# Changing a minibinder's interface with a Youngiibacter pyrophosphohydrolase

The target is guanosine-3',5'-bis(diphosphate) 3'-pyrophosphohydrolase from Youngiibacter, possibly just one domain of it.

Target sequence: MIVEIGKLRTLPELERAITLAAICHVGQVDLMGTPYILHPLRVMGGVATYDEKVAAALHDLVEDTDITLQDLKDLGFKEEIVSAVDALTKRDEEKYMDYVKRATEDPIAIRVKLSDLIDNLGKTEELPDDEVKDKRRKKYTKALKFVEDAISRSGK

Starting binder: SEEVARIIAAIDALLAEATNNANRKFLKKLKEMAELAKNPEEIEKVRQMLQTAEGALDTYDKTSGKGSPSIQKAKDIVFTELLKILQ

Modelled complex:
């Protein structure tokens, strides 16, 4: 069984994504100290299609781990998945709302971003009532409205 | 903990043979997780992470209506062996 761990590419794409995310997020926690992997899994549960679930499981890997987009390609994730994860990865000099707009331009990423924002808003409400909570609520509420409007304009 | 040491040694053997950067990064993370399991204070966090990911695979399997061989393979590769160490 240990030999099979080195052959992630032999797994179907969704199982590969979940396994990669579960291991690569080890030791990471959210603002409440809860294992970070729970977030991508909840986001995955909030999307409909197989490709959306794959992208959701992976969506924070490039941002929050040392995994790169090239690593995803080398692990055999198809181009549509890699492009969606790219669209879901904020760049260092990118303003937050420019990033959100870019995420809405990818047909997989837009659905994942919607689920991501819903989860982030829910988790934000669990924080103590303070300045951090207020800033996060405002940021995610604005982004959520933008994504919902973008979905409506596309007729999806 | 003898099983943790055996797992780490197996991962190190795979790392020595790895020619792909993505596989090396994945194997290093597996090793980090196994190293965390040596510390009793971290075992519960590692166990919860593995059980949650395994639960996601189980939920997907039930929704598809079939016990998929590929889901059992993913469970065997990562979750069955690592959860044994933590039990």
């Amino acid at each position: 069984m240990i030999v099979e761990i080195g052959k992630l590419r032999t797994l179907p794409e969704l199982e590969r994504a979940i396994t990669l995310a579960a291991i690569c997020h080890v030791g990471q926690v959210d603002l409440m100290g809860t294992p970070y992997i729970l977030h991508p899994l909840r986001v995955m549960g909030g999307v409909a299609t197989y490709d959306e679930k794959v992208a959701a499981a992976l969506h924070d890997l490039v941002e929050d781990t040392d995994i790169t987009l090239q690593d995803l390609k080398d692990l055999g994730f198809k181009e549509e998945i890699v492009s969606a994860v790219d669209a879901l990865t904020k760049r260092d000099e990118e303003k937050y709302m420019d990033y959100v707009k870019r995420a809405t331009e990818d047909p997989i990423a837009i659905r994942v971003k919607l689920s991501d924002l819903i989860d982030n808003l829910g988790k934000t409400e669990e924080l103590p009532d303070d300045e951090v909570k207020d800033k996060r609520r405002k940021k995610y509420t604005k982004a959520l409205k933008f994504v919902e409007d973008a979905i409506s304009r596309s007729g999806k | 903990s003898e099983e943790v040491a055996r797992i780490i040694a197996a991962i190190d053997a795979l790392l020595a043979e790895a020619t792909n950067n993505a596989n090396r990064k994945f194997l290093k993370k597996l090793k980090e997780m196994a190293e965390l399991a040596k510390n009793p204070e971290e075992i519960e966090k590692v166990r919860q992470m593995l059980q949650t990911a395994e639960g996601a695979l189980d939920t997907y399997d039930k929704t598809s209506g079939k016990g998929s061989p590929s889901i059992q393979k993913a469970k065997d590769i990562v979750f069955t062996e690592l959860l044994k160490i933590l039990q």

The 87-residue, four-helix binder covers a largely nonpolar site that includes the target's Ile2, Ile5, Leu11, Ile18, Ile23 and Leu41, with acidic Asp66 and Asp71 at one edge. All structures and binding outcomes here are computed by a model, not measured. Each mutant is compared with the parent, the best design so far.

## Mutant 1

Phe26→Tyr/Glu81→Asn is predicted to bind more weakly. In the parent, Phe26 on helix 2 sits among the target's Ile5, Leu8, Leu20 and Ile23, while Glu81 only grazes target Met1. Burying a hydroxyl in that nonpolar patch may be costly, but the mutant has no reliable pose to confirm this.

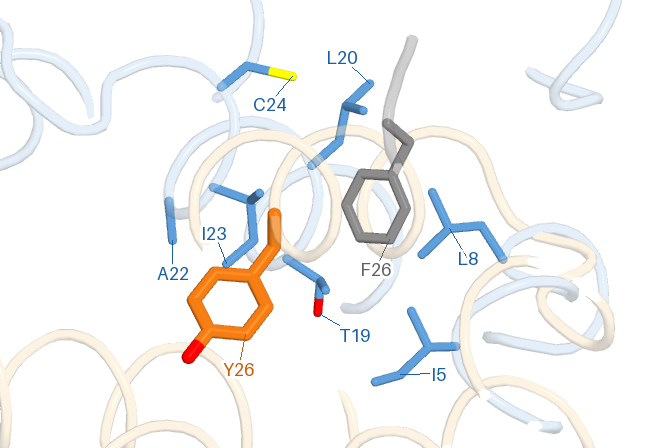
Phe26→Tyr overlaid on the parent's pose near target Ile5, Leu8 and Ile23, with the old side chain gray, the new orange and the target blue. Dashes in these pictures mark polar contacts in a single prediction; the description keeps to bonds found in a majority of the models.

## Mutant 2

Ala22→Ile/Lys29→Glu is expected to reduce affinity. On helix 2, Ala22 lies against the target's Asp71 and Leu75, and Lys29 against its Ile23 and Cys24. The mutant's placement is uncertain; isoleucine may crowd the interface, or nearby target Asp66 may repel glutamate.

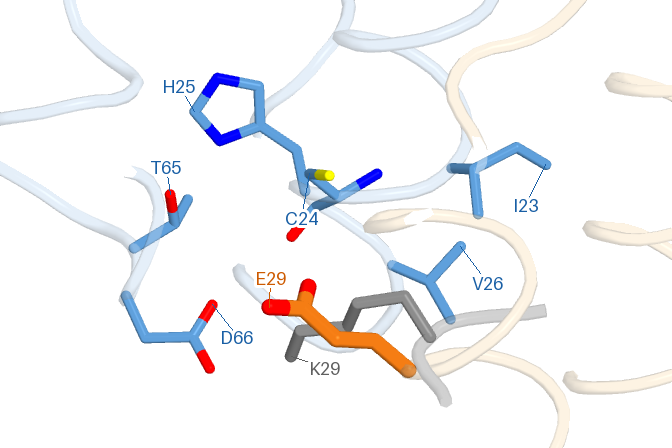
Lys29→Glu overlaid on the parent's pose near target Ile23, Cys24 and Asp66.

## Mutant 3

Asn23→Asp/Lys29→His/Lys73→Glu is a better predicted binder and becomes the parent. Residue 23 trades a hydrogen bond to the target's Gly6 backbone for a salt bridge with its Arg9. His29 adds hydrogen bonds to target Asp66 and the Cys24 backbone, while Glu73 on helix 4 loses lysine's bond to target Thr10. The new polar pairings plausibly help, though no change is isolated.

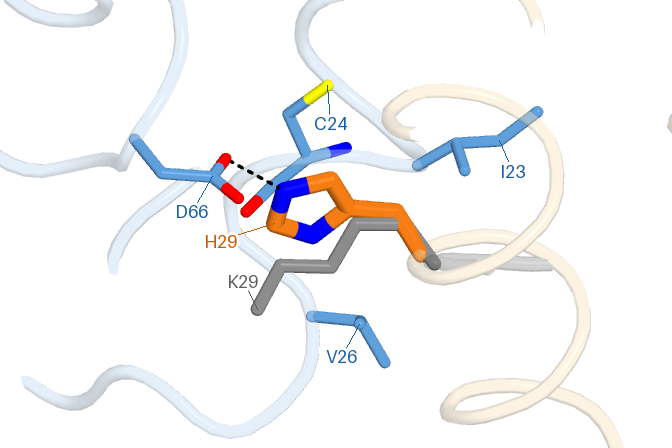
Lys29→His with target Ile23, Cys24, Val26 and Asp66.

## Mutant 4

Leu14→Gln is predicted to be advantageous and is kept. In the parent, this helix 1 leucine makes only marginal contact with target Ile5. Glutamine hydrogen-bonds to the backbone of target Val3, suggesting that an amide suits this loop's available backbone groups better than a hydrocarbon does.

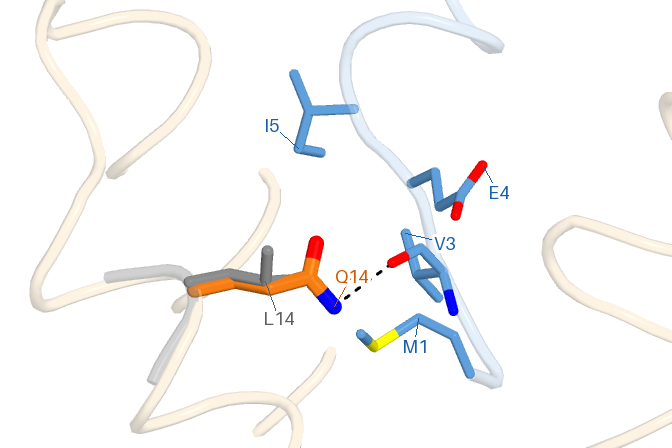
Leu14→Gln beside target Val3, Glu4 and Ile5.

## Mutant 5

Phe26→Val/Ile77→Leu leaves predicted affinity about the same, so the parent stays. Valine retains contact with the target's Ile5, Leu20 and Ile23 but not Leu8. On helix 4, residue 77 shifts from target Lys7 and Leu11 to Glu4 and Leu8. Both positions remain nonpolar, which may explain the tolerance.

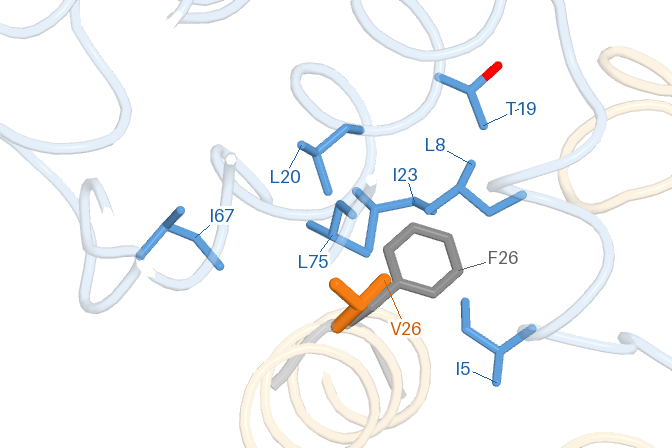
Phe26→Val among target Ile5, Leu8, Leu20 and Ile23.

## Mutant 6

Phe26→Val alone is predicted to be tolerated, without displacing the parent. Valine again falls short of target Leu8, which the binder's Ile77 now touches. The patch apparently accepts a smaller hydrophobe and does not require an aromatic ring.

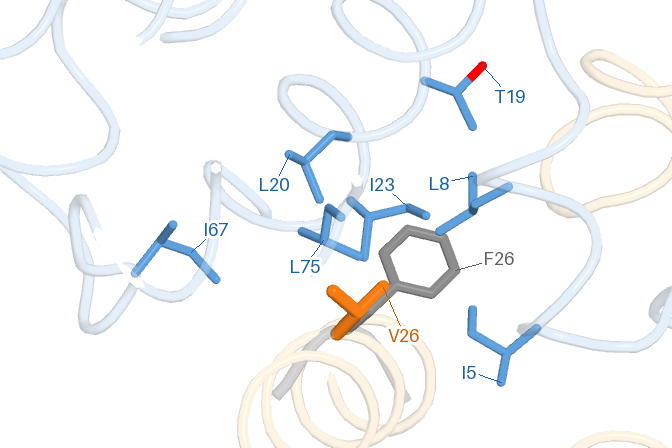
Phe26→Val with target Ile5, Leu20 and Ile23.

## Mutant 7

His29→Lys/Met49→Lys is expected to enhance affinity and is carried forward. The restored Lys29 gives up histidine's bonds to target Cys24 and Asp66, instead lying along target Val26 and hydrogen-bonding to its backbone. Lys49 on helix 3 keeps methionine's contact with that valine but loses target Ile37. Long chains with polar tips may suit this loop, though either change could be responsible.

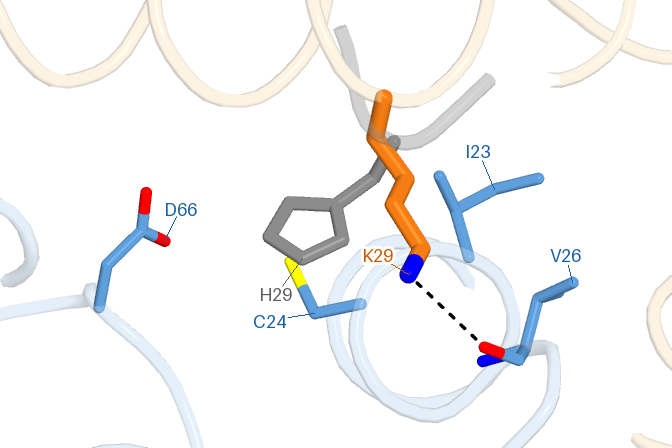
His29→Lys near target Ile23, Cys24, Val26 and Asp66.

## Mutant 8

Ile7→Val/Leu57→Phe is a much poorer predicted binder. Val7 on helix 1 meets target Ile2, which isoleucine only brushed, and residue 57 on helix 3 extends from target Ile18 to Thr19. Elsewhere, the binder's Gln14 loses a backbone bond to target Ile2, and its Tyr60 leaves target Glu15. The ring may displace its neighbours, but the contacts do not clearly explain so large a decline.

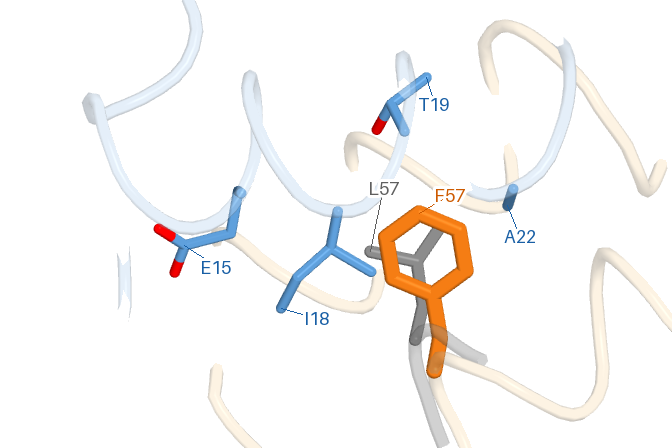
Leu57→Phe beside target Ile18 and Thr19.

## Mutant 9

Lys25→Leu/Glu81→Ala is predicted to be severely damaging, and no dependable pose emerges. The parent's Lys25 on helix 2 forms a salt bridge with target Asp71 and a hydrogen bond to the Asp66 backbone. Leucine can make neither, a likelier cause than trimming the peripheral Glu81, although the two are not separated.

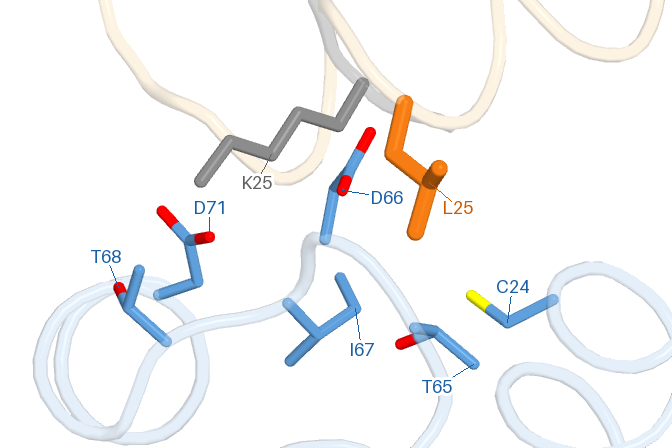
Lys25→Leu near target Asp66, Ile67 and Asp71.

## Mutant 10

With Tyr60→Arg/Ala74→Val, the binder is predicted to bind far more weakly. Tyr60 on helix 3 spans the target's Leu14, Glu15, Ile18 and Met44, and Ala74 on helix 4 rests against target Leu11. The mutant cannot be placed with confidence. Arginine may suit that mostly nonpolar surface poorly, or valine may lack room.

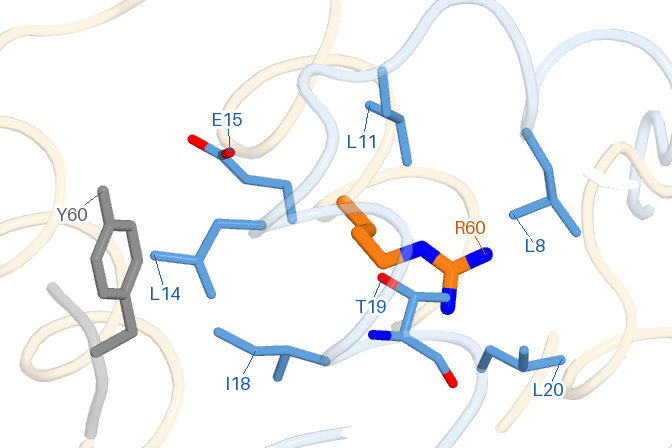
Tyr60→Arg overlaid on the parent's pose near target Leu14, Glu15 and Ile18.

## Mutant 11

Phe26→Val/Thr59→Ile is superior by the score and becomes the parent. The binder's Val26 keeps target Ile5 and Ile23 but releases Leu8 and Leu20. On helix 3, Ile59 meets target Leu41 as threonine did, now with a wholly nonpolar side chain. Since Phe26→Val alone was neutral earlier, isoleucine may supply the gain, but the parent has changed since that comparison.

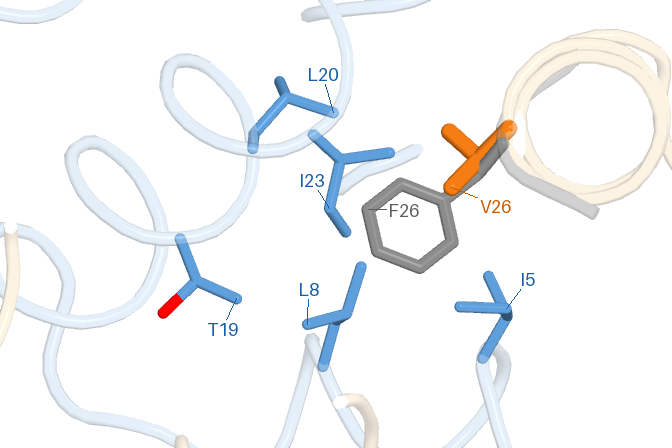
Phe26→Val beside target Ile5, Leu8 and Ile23.

## Mutant 12

Ala10→Asn/Phe79→Met is expected to reduce affinity sharply. Asn10 on helix 1 still touches target Ile2, whereas Met79 on helix 4 loses phenylalanine's light contacts with target Thr19, Ala22 and Ile23. The binder shifts, taking its Ile59 off target Leu41. A polar group against Ile2 or loss of the supporting ring could be responsible.

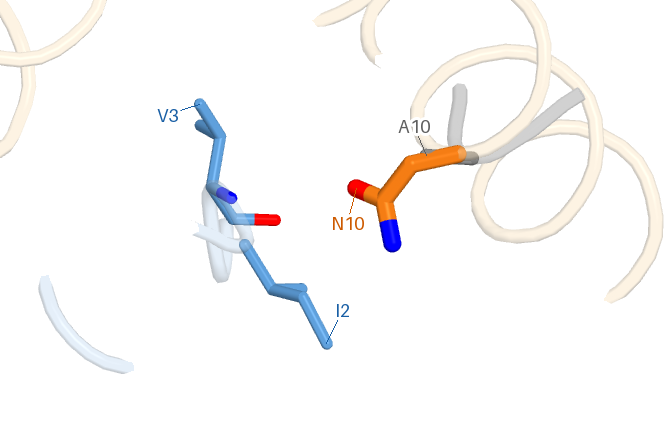
Ala10→Asn next to target Ile2 and Val3.

## Mutant 13

Ala22→Ser/Ala56→Glu/Leu57→Ile is far inferior by the score, with no trustworthy pose. The parent's Ala22 fits against target Asp71 and Leu75, while Ala56 and Leu57 on helix 3 cover target Leu41 and Ile18, respectively. A charge against Leu41 seems especially unfavorable, but any of the changes may contribute.

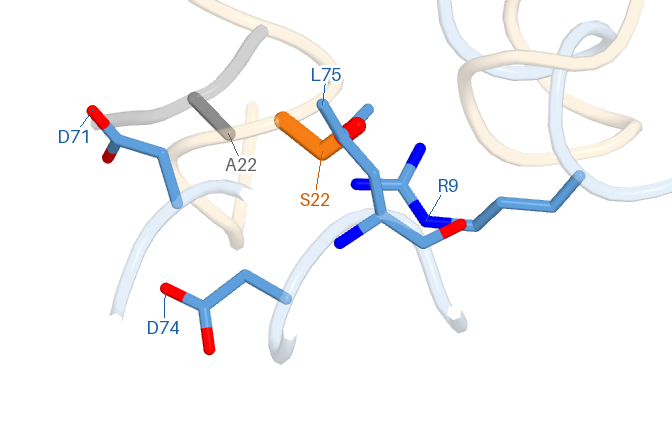
Ala22→Ser overlaid on the parent's pose near target Asp71 and Leu75.

## Mutant 14

Met33→Ile/Ile77→Asn makes a much poorer predicted binder. Residue 33 on helix 2 stays against target Val26. Asn77 keeps target Lys7 but loses Leu8, Leu11 and a backbone hydrogen bond with Glu4. Together with the earlier tolerance of leucine, this suggests that position 77 needs a hydrophobe, though the change is not isolated.

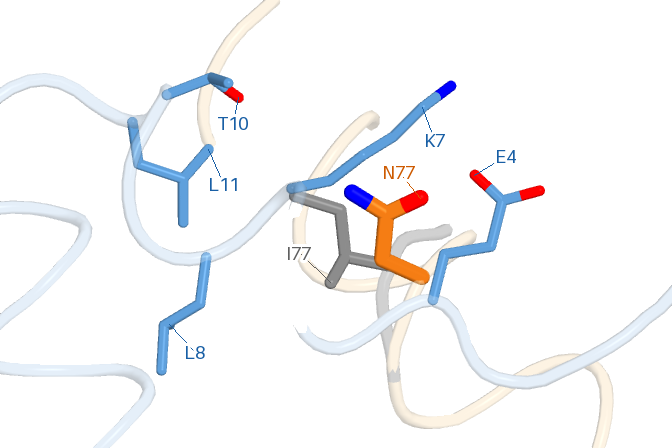
Ile77→Asn with target Glu4, Lys7, Leu8 and Leu11.

## Mutant 15

Arg6→Glu/Ala53→Pro is predicted to be strongly damaging and leaves the binding mode unresolved. In the parent, Arg6 on helix 1 scarcely reaches target Ile2, while Ala53 lies against target Ala22. Proline lacks the amide hydrogen needed within a helix and may distort helix 3; the charge reversal could also matter.

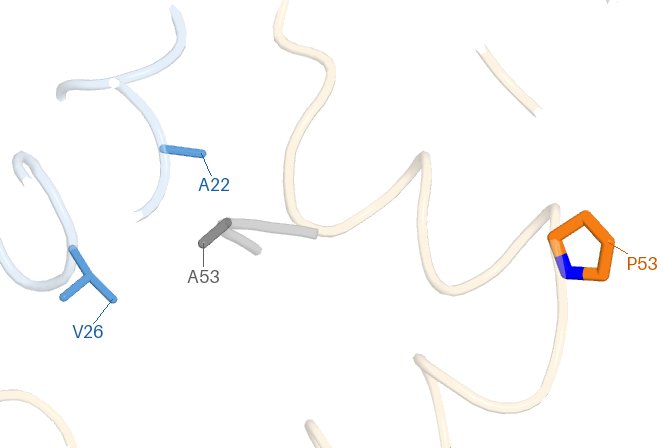
Ala53→Pro overlaid on the parent's pose near target Ala22 and Val26.

## Mutant 16

Ile59→Val/Glu81→Asp/Leu82→Tyr is expected to lower affinity greatly. The parent's Ile59 contacts target Leu41, and its Glu81 and Leu82 on helix 4 contact target Ile2. The binder moves, and none of the new residues holds a consistent contact. Shorter side chains may not reach their partners, or tyrosine may be too bulky.

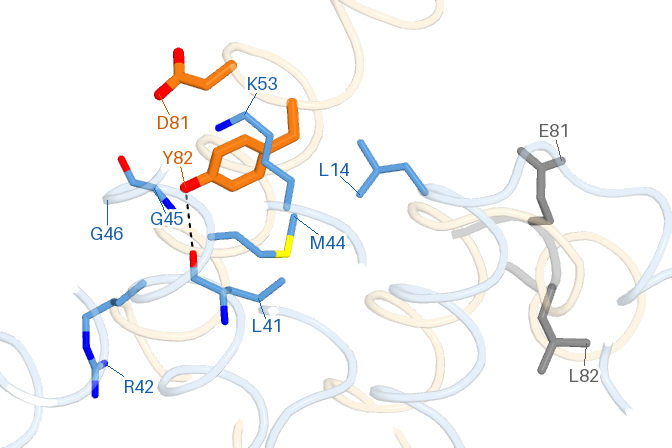
Leu82→Tyr/Glu81→Asp, with the parent overlaid on the mutant's pose, near target Leu41, Arg42 and Met44.

## Mutant 17

Val26→Phe/Met33→Ala is predicted to bind much more weakly, and its pose is uncertain. The parent's Val26 touches target Ile5 and Ile23, while Met33 covers the target's own Val26. Earlier parents accommodated phenylalanine, so removing methionine's nonpolar bulk is the likelier cause, though the ring may fit this parent less well.

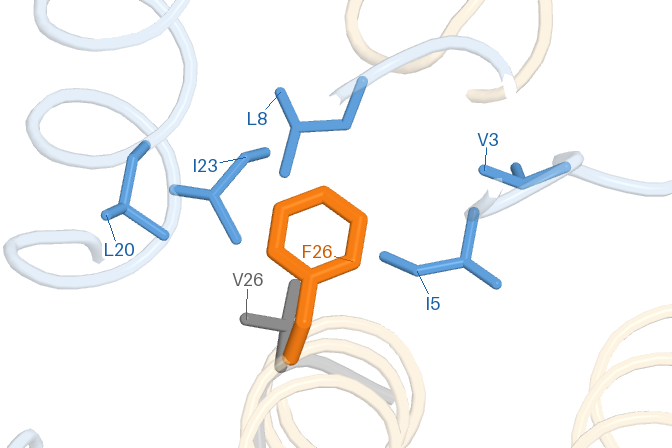
Val26→Phe near target Ile5, Leu8 and Ile23.

## Mutant 18

Asn21→His/Lys29→Ile is predicted to be roughly neutral and is not kept. Residue 21 on helix 2 only skims target Asp71 in either form. Ile29 retains target Ile23 and gains Cys24, but loses contact with Val26, including the backbone hydrogen bond. That bond appears dispensable, perhaps offset by nonpolar contact or by a new bond from binder Asn20 to the target's Asp74 backbone.

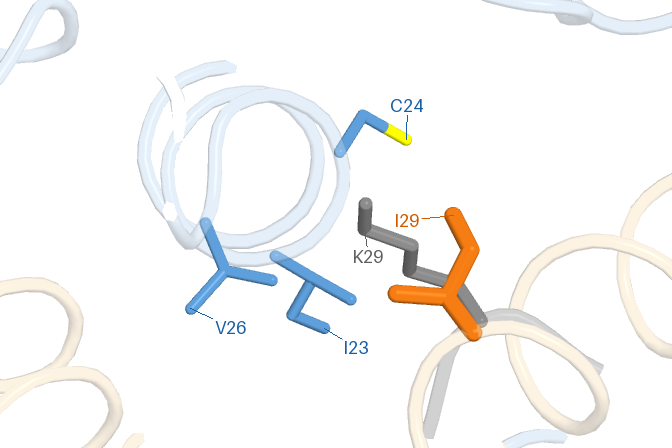
Lys29→Ile beside target Ile23, Cys24 and Val26.

## The final design and what the target favors

Mutant 11 is the best overall, a far better predicted binder than the starting design, with a confidently modelled interface. It carries Leu14→Gln/Asn23→Asp/Phe26→Val/Met49→Lys/Thr59→Ile/Lys73→Glu, and position 29 has returned to lysine.

Final binder: SEEVARIIAAIDAQLAEATNNADRKVLKKLKEMAELAKNPEEIEKVRQKLQTAEGALDIYDKTSGKGSPSIQEAKDIVFTELLKILQ

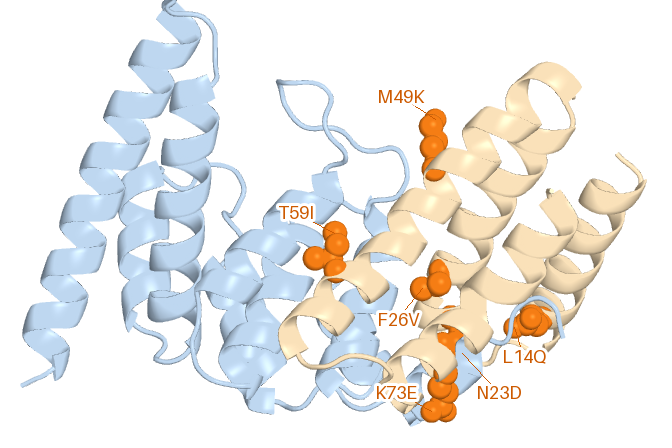
The final complex, with the target pale blue, the binder pale orange and side chains differing from the start as orange spheres.

The predictions favor a nonpolar centre with well-matched polar edges. Binder position 26 takes valine or phenylalanine against target Ile5 and Ile23. Sizeable hydrophobes suit position 33 against target Val26, position 59 against Leu41, and position 77 against Leu8 and Leu11, while binder Tyr60 covers the surface around target Ile18.

At the edges, the predictions favor glutamine at 14 for the target's N-terminal backbone, aspartate at 23 for target Arg9, and lysine at 25 for target Asp71. Position 29 is more permissive, accepting lysine, histidine or isoleucine.

They argue against polar or charged groups on the nonpolar patches, larger residues at the closely fitting binder alanines 22, 56 and 74, extra bulk at 57 or 82, and proline within helix 3. These cautions come from combined changes, so each is an inference; only Leu14→Gln shows a predicted gain on its own.